Binder Residue Replacements Against a 4-Oxalocrotonate Tautomerase-Like Protein

The target was a 4-oxalocrotonate tautomerase-like domain-containing protein from Actinomycetes.

Target sequence: MPYIRVTLSDPGLPAARRTALAKGLTELAVSALGKDAARTTVQLHAVPGGQYFVAGLPVGDATGAHVEVSITAGTNSAEEKARFIAGAYALLHETLELLPPLTGVALHELHPESYGYNGITQLDHYRRASRTAEARSS

Starting 72-residue minibinder, the first template: SDSPPADQPYAQADRMGIEPAIERARNLLGESREALREAGDDEEARDEYAAQVEVNEYKLKILLAERAQRQQ

Structure prediction before any mutation:
């Protein structure tokens, strides 16, 4: 299930904008990646502007931003991942007033045995779900 | 009562329709099988792609079972 981390160089971002960004990224994980909103998490991580650098210079009046999403490898097509990257950038641009160049979006595609939630690997989550679905159809 | 059901590949089936969801799952399974075949002697790549094949097989099985239920 998707875990989204946003690093921002604006620790004073108003609560309404933080909420809009978290909700928008959740909705994007659904519309672009076909994920489940109820199983999507978003973390906002703020850093001081003097600690966010582009091309060797700290961001000035711009808001440094970087989006990372963790997903199970093999569960999304190249087209779906491209839509998420474009959509996440568009959302950052709409939500933040000024972005520096090179604002990045990354997907971490994790081995199904190396990613999990509630103490269970994603591989085992799918295995259990397939057994339950098979029992229902019998 | 507000918790989503366990085993949530159904969320995509509800959004895009069950037949498009099954077709999507078949395509991803095919891509992972191709990647596994192309990995050759690279043990780490073979392990990764084998796990992806298994996940996609489970997802397809779940969606096929759901289609059968909806056609009842």
């Amino acid at each position: 299930m998707p875990y989204i981390r946003v690093t921002l160089s604006d620790p004073g971002l108003p609560a309404a904008r933080r909420t809009a960004l978290a909700k928008g990224l959740t909705e994007l994980a659904v519309s672009a990646l076909g994920k489940d909103a109820a199983r999507t998490t978003v973390q906002l991580h703020a850093v001081p502007g003097g600690q966010y650098f582009v091309a060797g210079l700290p961001v000035g009046d711009a808001t440094g931003a970087h989006v990372e999403v963790s997903i199970t490898a093999g569960t999304n097509s190249a087209e779906e991942k491209a839509r998420f990257i474009a959509g996440a950038y568009a959302l950052l641009h709409e939500t933040l007033e000024l972005l520096p160049p090179l604002t990045g979006v990354a997907l971490h595609e994790l081995h199904p045995e190396s990613y999990g939630y509630n103490g269970i690997t994603q591989l085992d989550h799918y295995r259990r779900a397939s057994r339950t679905a098979e029992a229902r159809s019998s | 009562s507000d918790s989503p059901p366990a085993d949530q590949p159904y969320a995509q089936a509800d959004r895009m329709g069950i037949e498009p969801a099954i077709e999507r799952a078949r395509n991803l399974l095919g891509e992972s099988r191709e990647a596994l075949r192309e990995a050759g002697d690279d043990e780490e790549a073979r392990d990764e792609y084998a796990a992806q094949v298994e996940v996609n097989e489970y997802k397809l099985k779940i969606l096929l079972a759901e289609r059968a239920q909806r056609q009842q």

Structures and binding changes alike were computed by a structure prediction model; none was measured.

Trial 1. Following replacement of Gln8 by glutamate, Arg15 by aspartate and Tyr58 by serine, the complex was predicted to show essentially unchanged binding, and the template was kept. On helix 1, Gln8 had only grazed target Asp36 and Arg39, whereas Glu8 formed a salt bridge with target Lys35. Arg15, also on helix 1, had lain against target Val30; Asp15 held no steady contact. On helix 3, Tyr58 had covered target Leu123, Tyr126, Arg127 and Ser130 and hydrogen-bonded to Arg127, while Ser58 kept only Tyr126. The new charge pair may have offset the lost contacts, but the replacements were not separated.

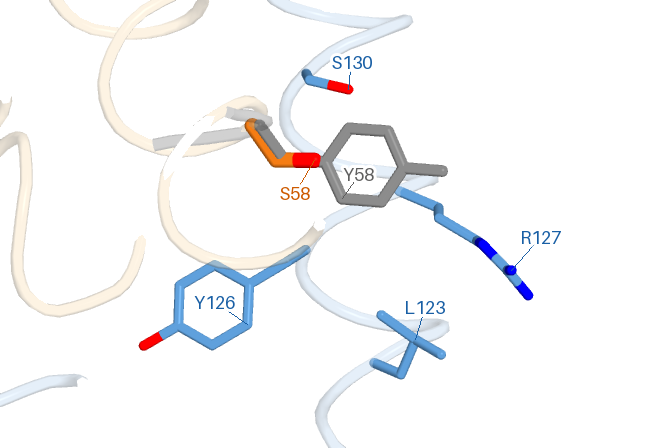
Close-up of serine in place of Tyr58, with the old side chain gray, the new one orange and target residues Leu123, Tyr126, Arg127 and Ser130 blue. Here and below, any dashes link polar atoms that lie close in one sampled model; the text follows the consensus of the predictions, so the two can differ.

Trial 2. Relative to the template, tryptophan in place of Tyr10 and methionine in place of Asp47 were predicted to weaken the association with the target, so neither was carried forward. Tyr10 on helix 1 had hydrogen-bonded to target Arg136; Trp10 found no steady partner. Asp47, near the start of helix 3, had hydrogen-bonded to target His111, although target Glu113, of like charge, was close by. Met47 only brushed His111. Methionine's nonpolar side chain probably could not replace aspartate's polar contact, but the share of each replacement is unknown.

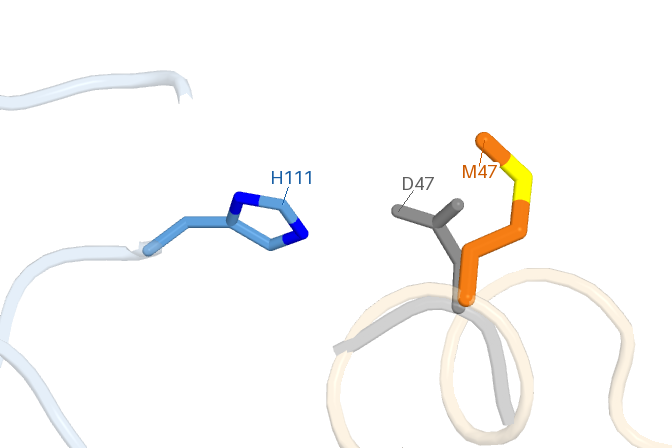
Close-up of methionine in place of Asp47, with target residue His111.

Trial 3. Once serine replaced Ala51, methionine replaced Glu54 and proline replaced Glu66, all on helix 3, the interaction was predicted to be undermined; the template stood. Ser51 still rested against target Pro112, as Ala51 had. Met54 kept the contact with target Leu123 but lost the salt bridge to target Arg127. Pro66 touched target Ser137 in place of Glu66's salt bridge with target Arg136. The loss of two charge pairs is a plausible reason for the decline, though no single replacement can be blamed.

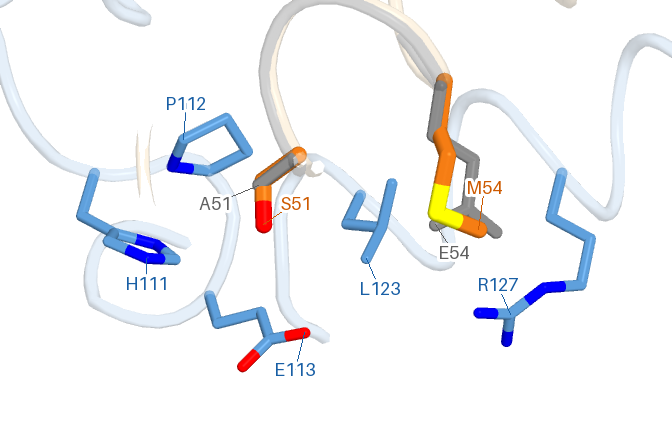
Close-up of serine in place of Ala51 and methionine in place of Glu54, with target residues His111, Pro112, Leu123 and Arg127.

Trial 4. The model suggested that leucine in place of Val55 and arginine in place of Ile62 would severely hinder recognition of the target, and the template was retained. Both positions lie on helix 3. Val55 had rested against target Pro112, Leu123 and Tyr126, and Ile62 against target Ala129, Ser130 and Ala133. The variant gave no reliable arrangement, so its new contacts cannot be read. A charged arginine probably suited the small, largely nonpolar patch at position 62 poorly; the effect of Leu55 remains unresolved.

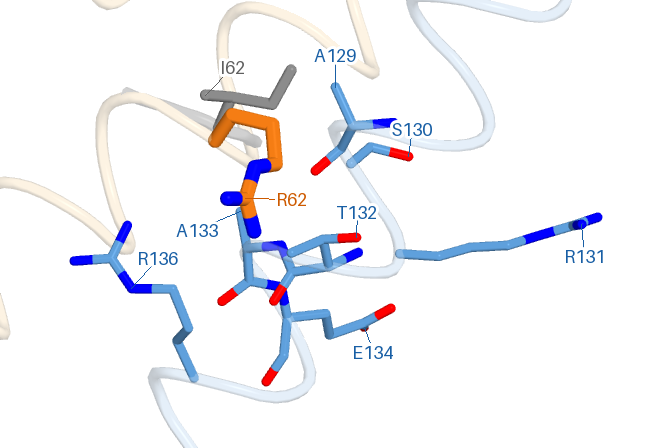
Close-up of arginine in place of Ile62, the variant laid onto the earlier design's pose, with target residues Ala129, Ser130 and Ala133.

Trial 5. Aspartate in place of Ala6, isoleucine in place of Glu66 and arginine in place of Gln69 were together predicted to be nearly binding-neutral, and the template did not change. In the N-terminal loop, Asp6 grazed target Arg39 much as Ala6 had. On helix 3, Ile66 lost the salt bridge with target Arg136. Arg69 preserved the hydrogen bond to that residue's backbone and lay against it, despite their like charges. Glu54's salt bridge with target Arg127 also disappeared. The contacts do not show why these losses cost so little.

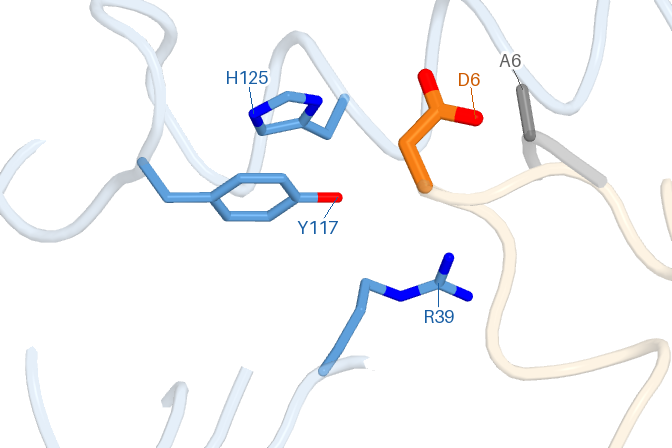
Close-up of aspartate in place of Ala6, the old binder laid onto the new pose, with target residues Arg39, Tyr117 and His125.

Trial 6. With serine in place of Pro5 and glutamate in place of Arg24, the variant was predicted to bind much more weakly than the template, which was therefore kept. Loop residue Pro5 had made a hydrogen bond through its backbone to target Arg39. Arg24, on helix 2, had paired with target Glu80 and hydrogen-bonded to the backbone of target Thr75. No dependable pose emerged for the variant. Glutamate at position 24 would place like charge near Glu80, a likely source of repulsion, though Ser5 was not tested apart from it.

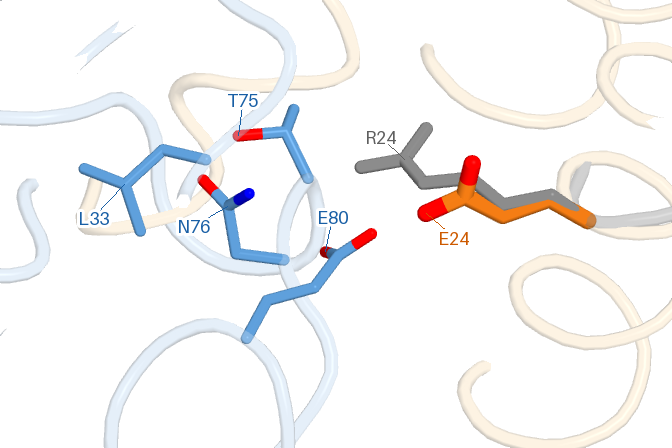
Close-up of glutamate in place of Arg24, the variant laid onto the earlier design's pose, with target residues Thr75, Asn76 and Glu80.

Trial 7. Following replacement of Gln52 by isoleucine, Tyr58 by glutamate and Lys59 by tryptophan, the complex was predicted to show impaired binding, and the helix 3 residues of the template were retained. Ile52 exchanged contact with target Gly74 for Pro112 while keeping Ala73. Glu58 lost target Leu123 and the hydrogen bond to Arg127, but gained one to Ser130. Trp59 added target Thr75 to the existing Tyr126 contact. Elsewhere, Asp7 gained a salt bridge with target Arg39 and Gln8 a hydrogen bond to target Lys35, while Pro5's backbone bond to Arg39 and Asp47's bond to target His111 were lost. These losses may have outweighed the gains.

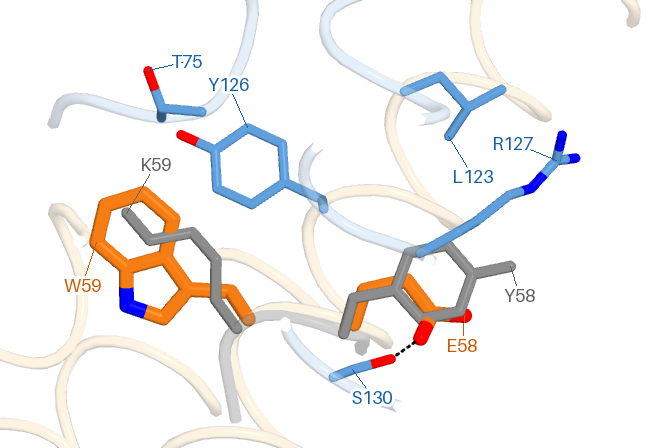
Close-up of glutamate in place of Tyr58 and tryptophan in place of Lys59, with target residues Thr75, Leu123, Tyr126, Arg127 and Ser130.

Trial 8. Relative to the template, leucine in place of Glu54, arginine in place of Tyr58 and glutamate in place of Gln69 were predicted to weaken the association drastically; none was adopted. On helix 3, Glu54 had bridged to target Arg127, Tyr58 had hydrogen-bonded to the same arginine, and Gln69 had bonded to the backbone of target Arg136. The variant's pose was too uncertain to assign new contacts. Removing a negative charge and adding a positive one near Arg127 probably worked against the complex, although Glu69 may also have contributed.

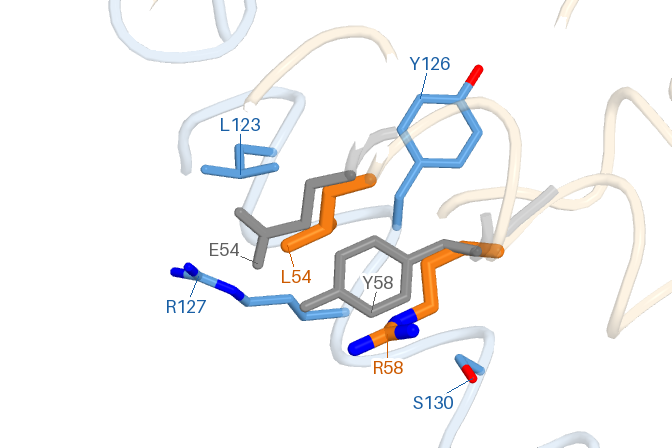
Close-up of arginine in place of Tyr58 and leucine in place of Glu54, with target residues Leu123, Tyr126, Arg127 and Ser130.

Trial 9. Once proline replaced Asp7, glutamate replaced Leu28 and threonine replaced Asn56, the interaction was predicted to be badly undermined, and the template was left alone. Asp7, in the N-terminal loop, had only grazed target Arg39. Leu28 on helix 2 had lain against target Thr75, Asn76 and Ser77, and Asn56 on helix 3 had hydrogen-bonded to the backbone of target Gly74. The variant yielded no trustworthy placement. Exchanging leucine's nonpolar surface for a charge is one plausible cause, but three changes were combined.

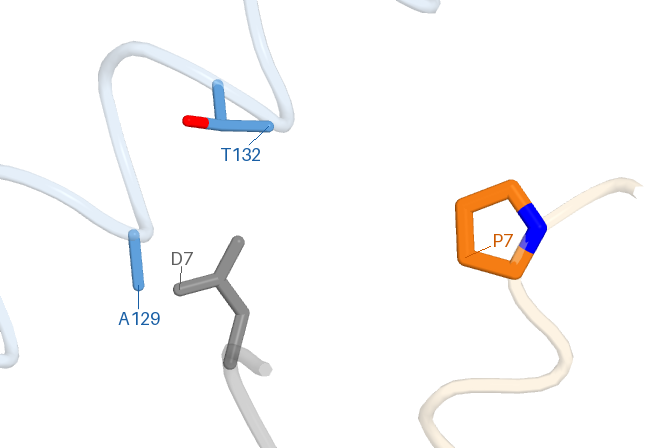
Close-up of proline in place of Asp7, the variant laid onto the earlier design's pose, with target residues Ala129 and Thr132.

Trial 10. The model suggested that isoleucine in place of Gln52 and glutamate in place of Ile62 would greatly hinder recognition, so the template persisted. On helix 3, Gln52 had touched target Ala73 and Gly74, and Ile62 had covered target Ala129, Ser130 and Ala133. The new contacts could not be determined with confidence. Ile52 had still allowed a readable pose in trial 7, which points towards the charge at position 62 without proving its role.

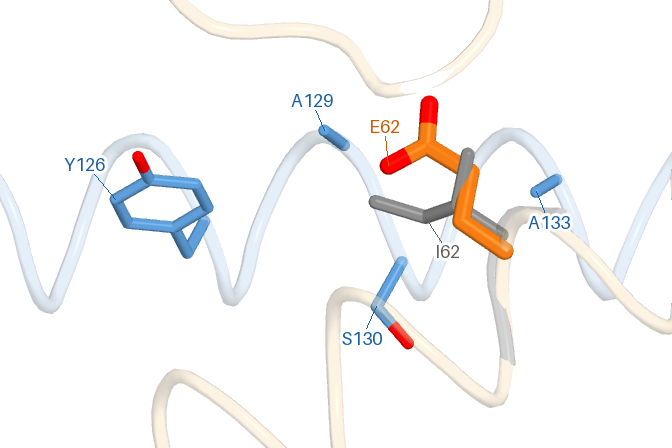
Close-up of glutamate in place of Ile62, with target residues Tyr126, Ala129, Ser130 and Ala133.

Trial 11. Phenylalanine in place of Arg15 and glutamine in place of Leu28 were together predicted to be a large loss for binding, and the template remained in use. Arg15 on helix 1 had rested against target Val30; Leu28 on helix 2 had covered target Thr75, Asn76 and Ser77. No reliable interface was recovered. The polar glutamine may have been a poor substitute for leucine's nonpolar contact, but Phe15 could equally have mattered.

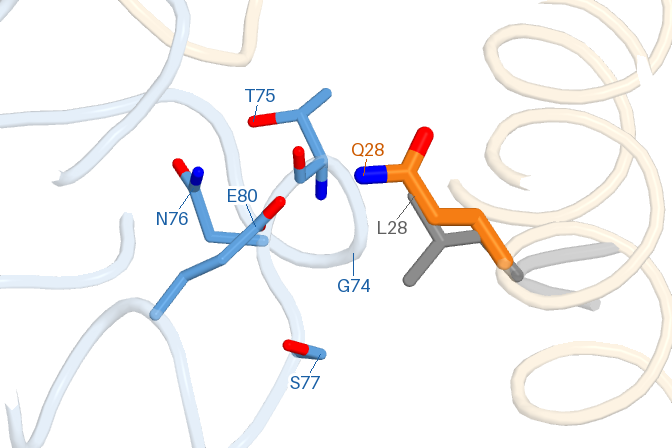
Close-up of glutamine in place of Leu28, the variant laid onto the earlier design's pose, with target residues Thr75, Asn76 and Ser77.

Trial 12. With leucine in place of Tyr10 and tryptophan in place of Glu48, the variant was predicted to bind more tightly than the template and became the new one, carrying both replacements forward. Leu10 lost the helix 1 hydrogen bond to target Arg136 and gained no steady contact. On helix 3, Glu48 had touched only target His111, whereas Trp48 spread across target Ala73, Glu109, Leu110 and His111. Ala51 also gained His111, while Val55 lost Leu123. Tryptophan's large aromatic surface probably accounts for the broader contact, although Leu10 was not tested alone.

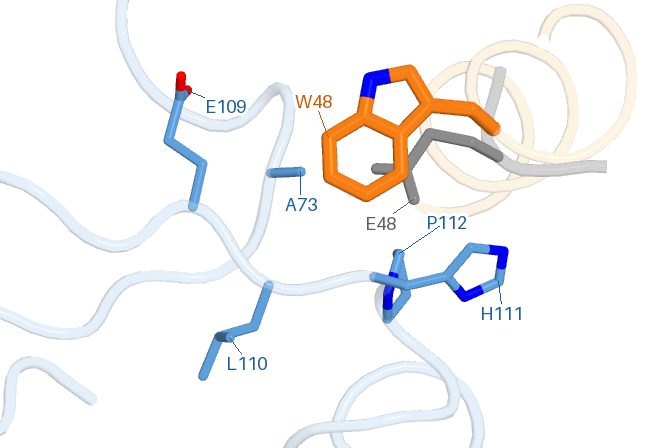
Close-up of tryptophan in place of Glu48, with target residues Ala73, Glu109, Leu110 and His111.

Trial 13. Following replacement of Gln52 by leucine and Lys59 by isoleucine, the complex was predicted to show impaired binding, and the trial 12 template was kept. On helix 3, Leu52 retained target Ala73 and Gly74 and added Pro112; Ile59 still met target Tyr126. Val55 regained target Leu123, but Asp47 lost its hydrogen bond to target His111 and Trp48 lost target Leu110. The added nonpolar contact may not have compensated for these losses nearby.

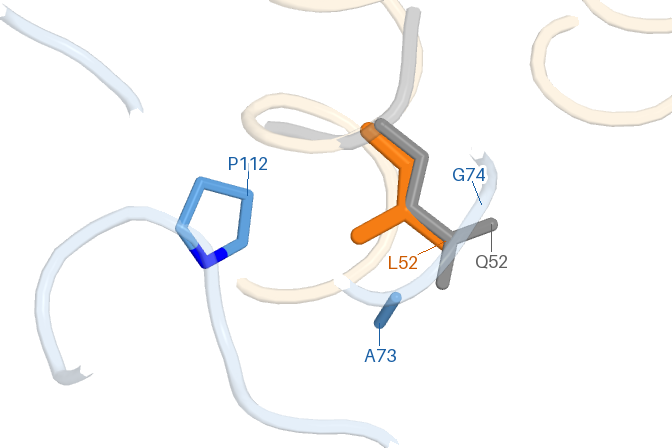
Close-up of leucine in place of Gln52, with target residues Ala73, Gly74 and Pro112.

Trial 14. Relative to the template, valine in place of Ala6, histidine in place of Arg24 and valine in place of Ile62 were predicted to strengthen the association, and all three were carried forward. Loop residue Val6 made a backbone hydrogen bond to target Arg39, which Ala6 had only grazed. On helix 2, His24 exchanged Arg24's salt bridge with target Glu80 for a hydrogen bond and lost the bond to Thr75's backbone. On helix 3, Val62 kept target Ala129 and Ser130 but released Ala133. Gln8 gained target Arg39 and Tyr126 and a hydrogen bond to Gln122, while Ala11 lost Asp36 and Glu54 lost Leu123. The new polar contacts near the N-terminus may have helped; the three replacements cannot be ranked.

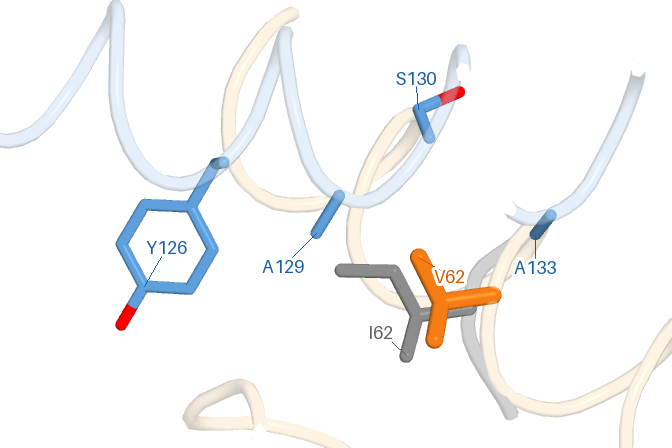
Close-up of valine in place of Ile62, with target residues Tyr126, Ala129, Ser130 and Ala133.

Trial 15. Once alanine replaced Val62 and asparagine replaced Glu66, both on helix 3, the interaction was predicted to be undermined, so the trial 14 template stayed. Ala62 retained target Ser130 but lost Ala129. Asn66 had no steady contact, where Glu66 had made only a marginal one with target Arg136. Gln69 lost its hydrogen bond to Arg136, despite new contacts from Pro9, Val55 and Ala65. Alanine's smaller side chain probably left less nonpolar contact at position 62, though Asn66 may have contributed.

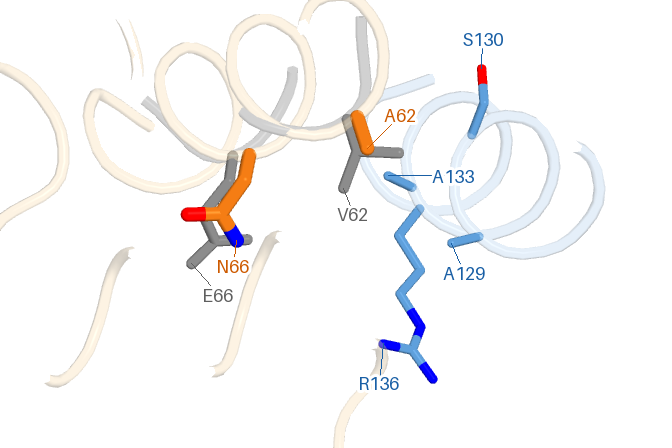
Close-up of alanine in place of Val62 and asparagine in place of Glu66, with target residues Ala129, Ser130, Ala133 and Arg136.

Trial 16. The model suggested that tryptophan in place of Pro5, tyrosine in place of Arg15 and aspartate in place of Lys59 would strongly hinder recognition, and the template was unchanged. Loop residue Trp5 gained target Met1, Asn118 and His125, including a hydrogen bond to His125. On helix 1, Arg15 had formed a salt bridge with target Asp36 and hydrogen bonds to the backbone of Gly34 and Lys35; Tyr15 kept Val30 and added Ser31 but lost those polar links. Asp59 on helix 3 still met target Tyr126. Gln8 also lost Arg39 and its bond to Gln122. The missing charge pair at position 15 is a plausible contributor, not an isolated cause.

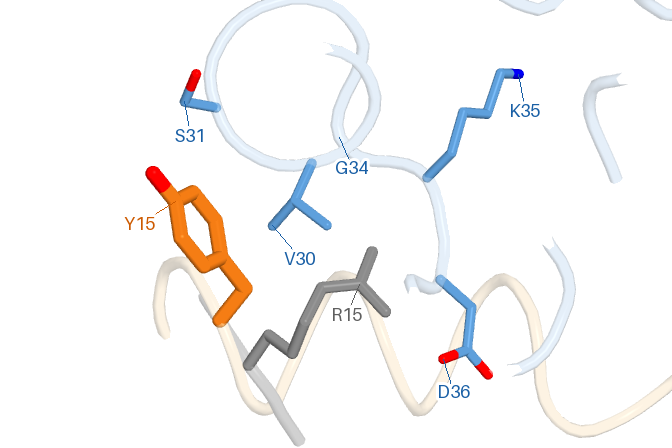
Close-up of tyrosine in place of Arg15, with target residues Val30, Ser31, Gly34, Lys35 and Asp36.

The best design overall was the trial 14 template, predicted to bind far better than the starting design. It carries Val6, Leu10, His24, Trp48 and Val62.

Final binder sequence: SDSPPVDQPLAQADRMGIEPAIEHARNLLGESREALREAGDDEEARDWYAAQVEVNEYKLKVLLAERAQRQQ

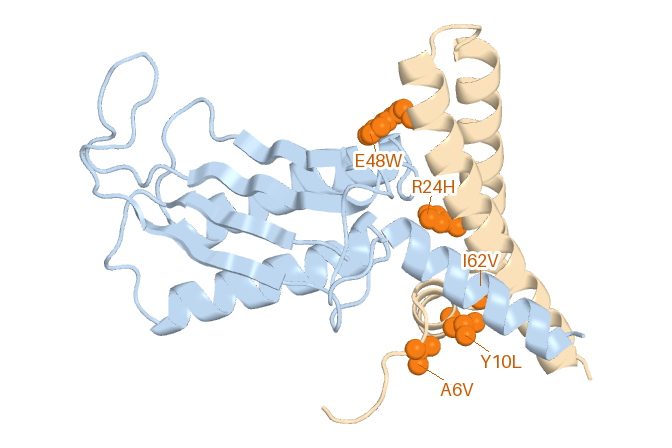
The whole final complex, with the target pale blue, the binder pale orange and the side chains that differ from the start shown as orange spheres.

What this target wants from a binder, as far as the predictions show, is a helix 3 that combines nonpolar contact with selected polar links. They favor a broad aromatic side chain at position 48, against target Ala73, Glu109, Leu110 and His111, and a medium-sized nonpolar one at position 62, beside Ala129 and Ser130. Valine served in the best design; alanine appeared in a weaker variant, and arginine and glutamate in much weaker ones. Asp47 is worth keeping for its hydrogen bond to target His111, since every readable variant that lost this bond was predicted to be weaker.

On helix 2, position 24 favors a partner for target Glu80, with histidine or arginine preferable to glutamate. Leucine is the safer choice at position 28, because both polar substitutes appeared in much weaker variants. On helix 1, Arg15 pairs with target Asp36 in the final design. Phenylalanine and tyrosine there accompanied large predicted losses, yet aspartate was tolerated in an earlier template, so the requirement may depend on context.

The predictions also favor leaving Gln52 and Lys59 alone: every variant that changed either was weaker, even when contacts were added. Tyr58 makes broad contact, but serine was tolerated in one combination, while glutamate and arginine accompanied losses. Position 66 appears less demanding, since isoleucine was tolerated in company. Most of these lessons come from combined replacements and remain provisional until each change is tested alone.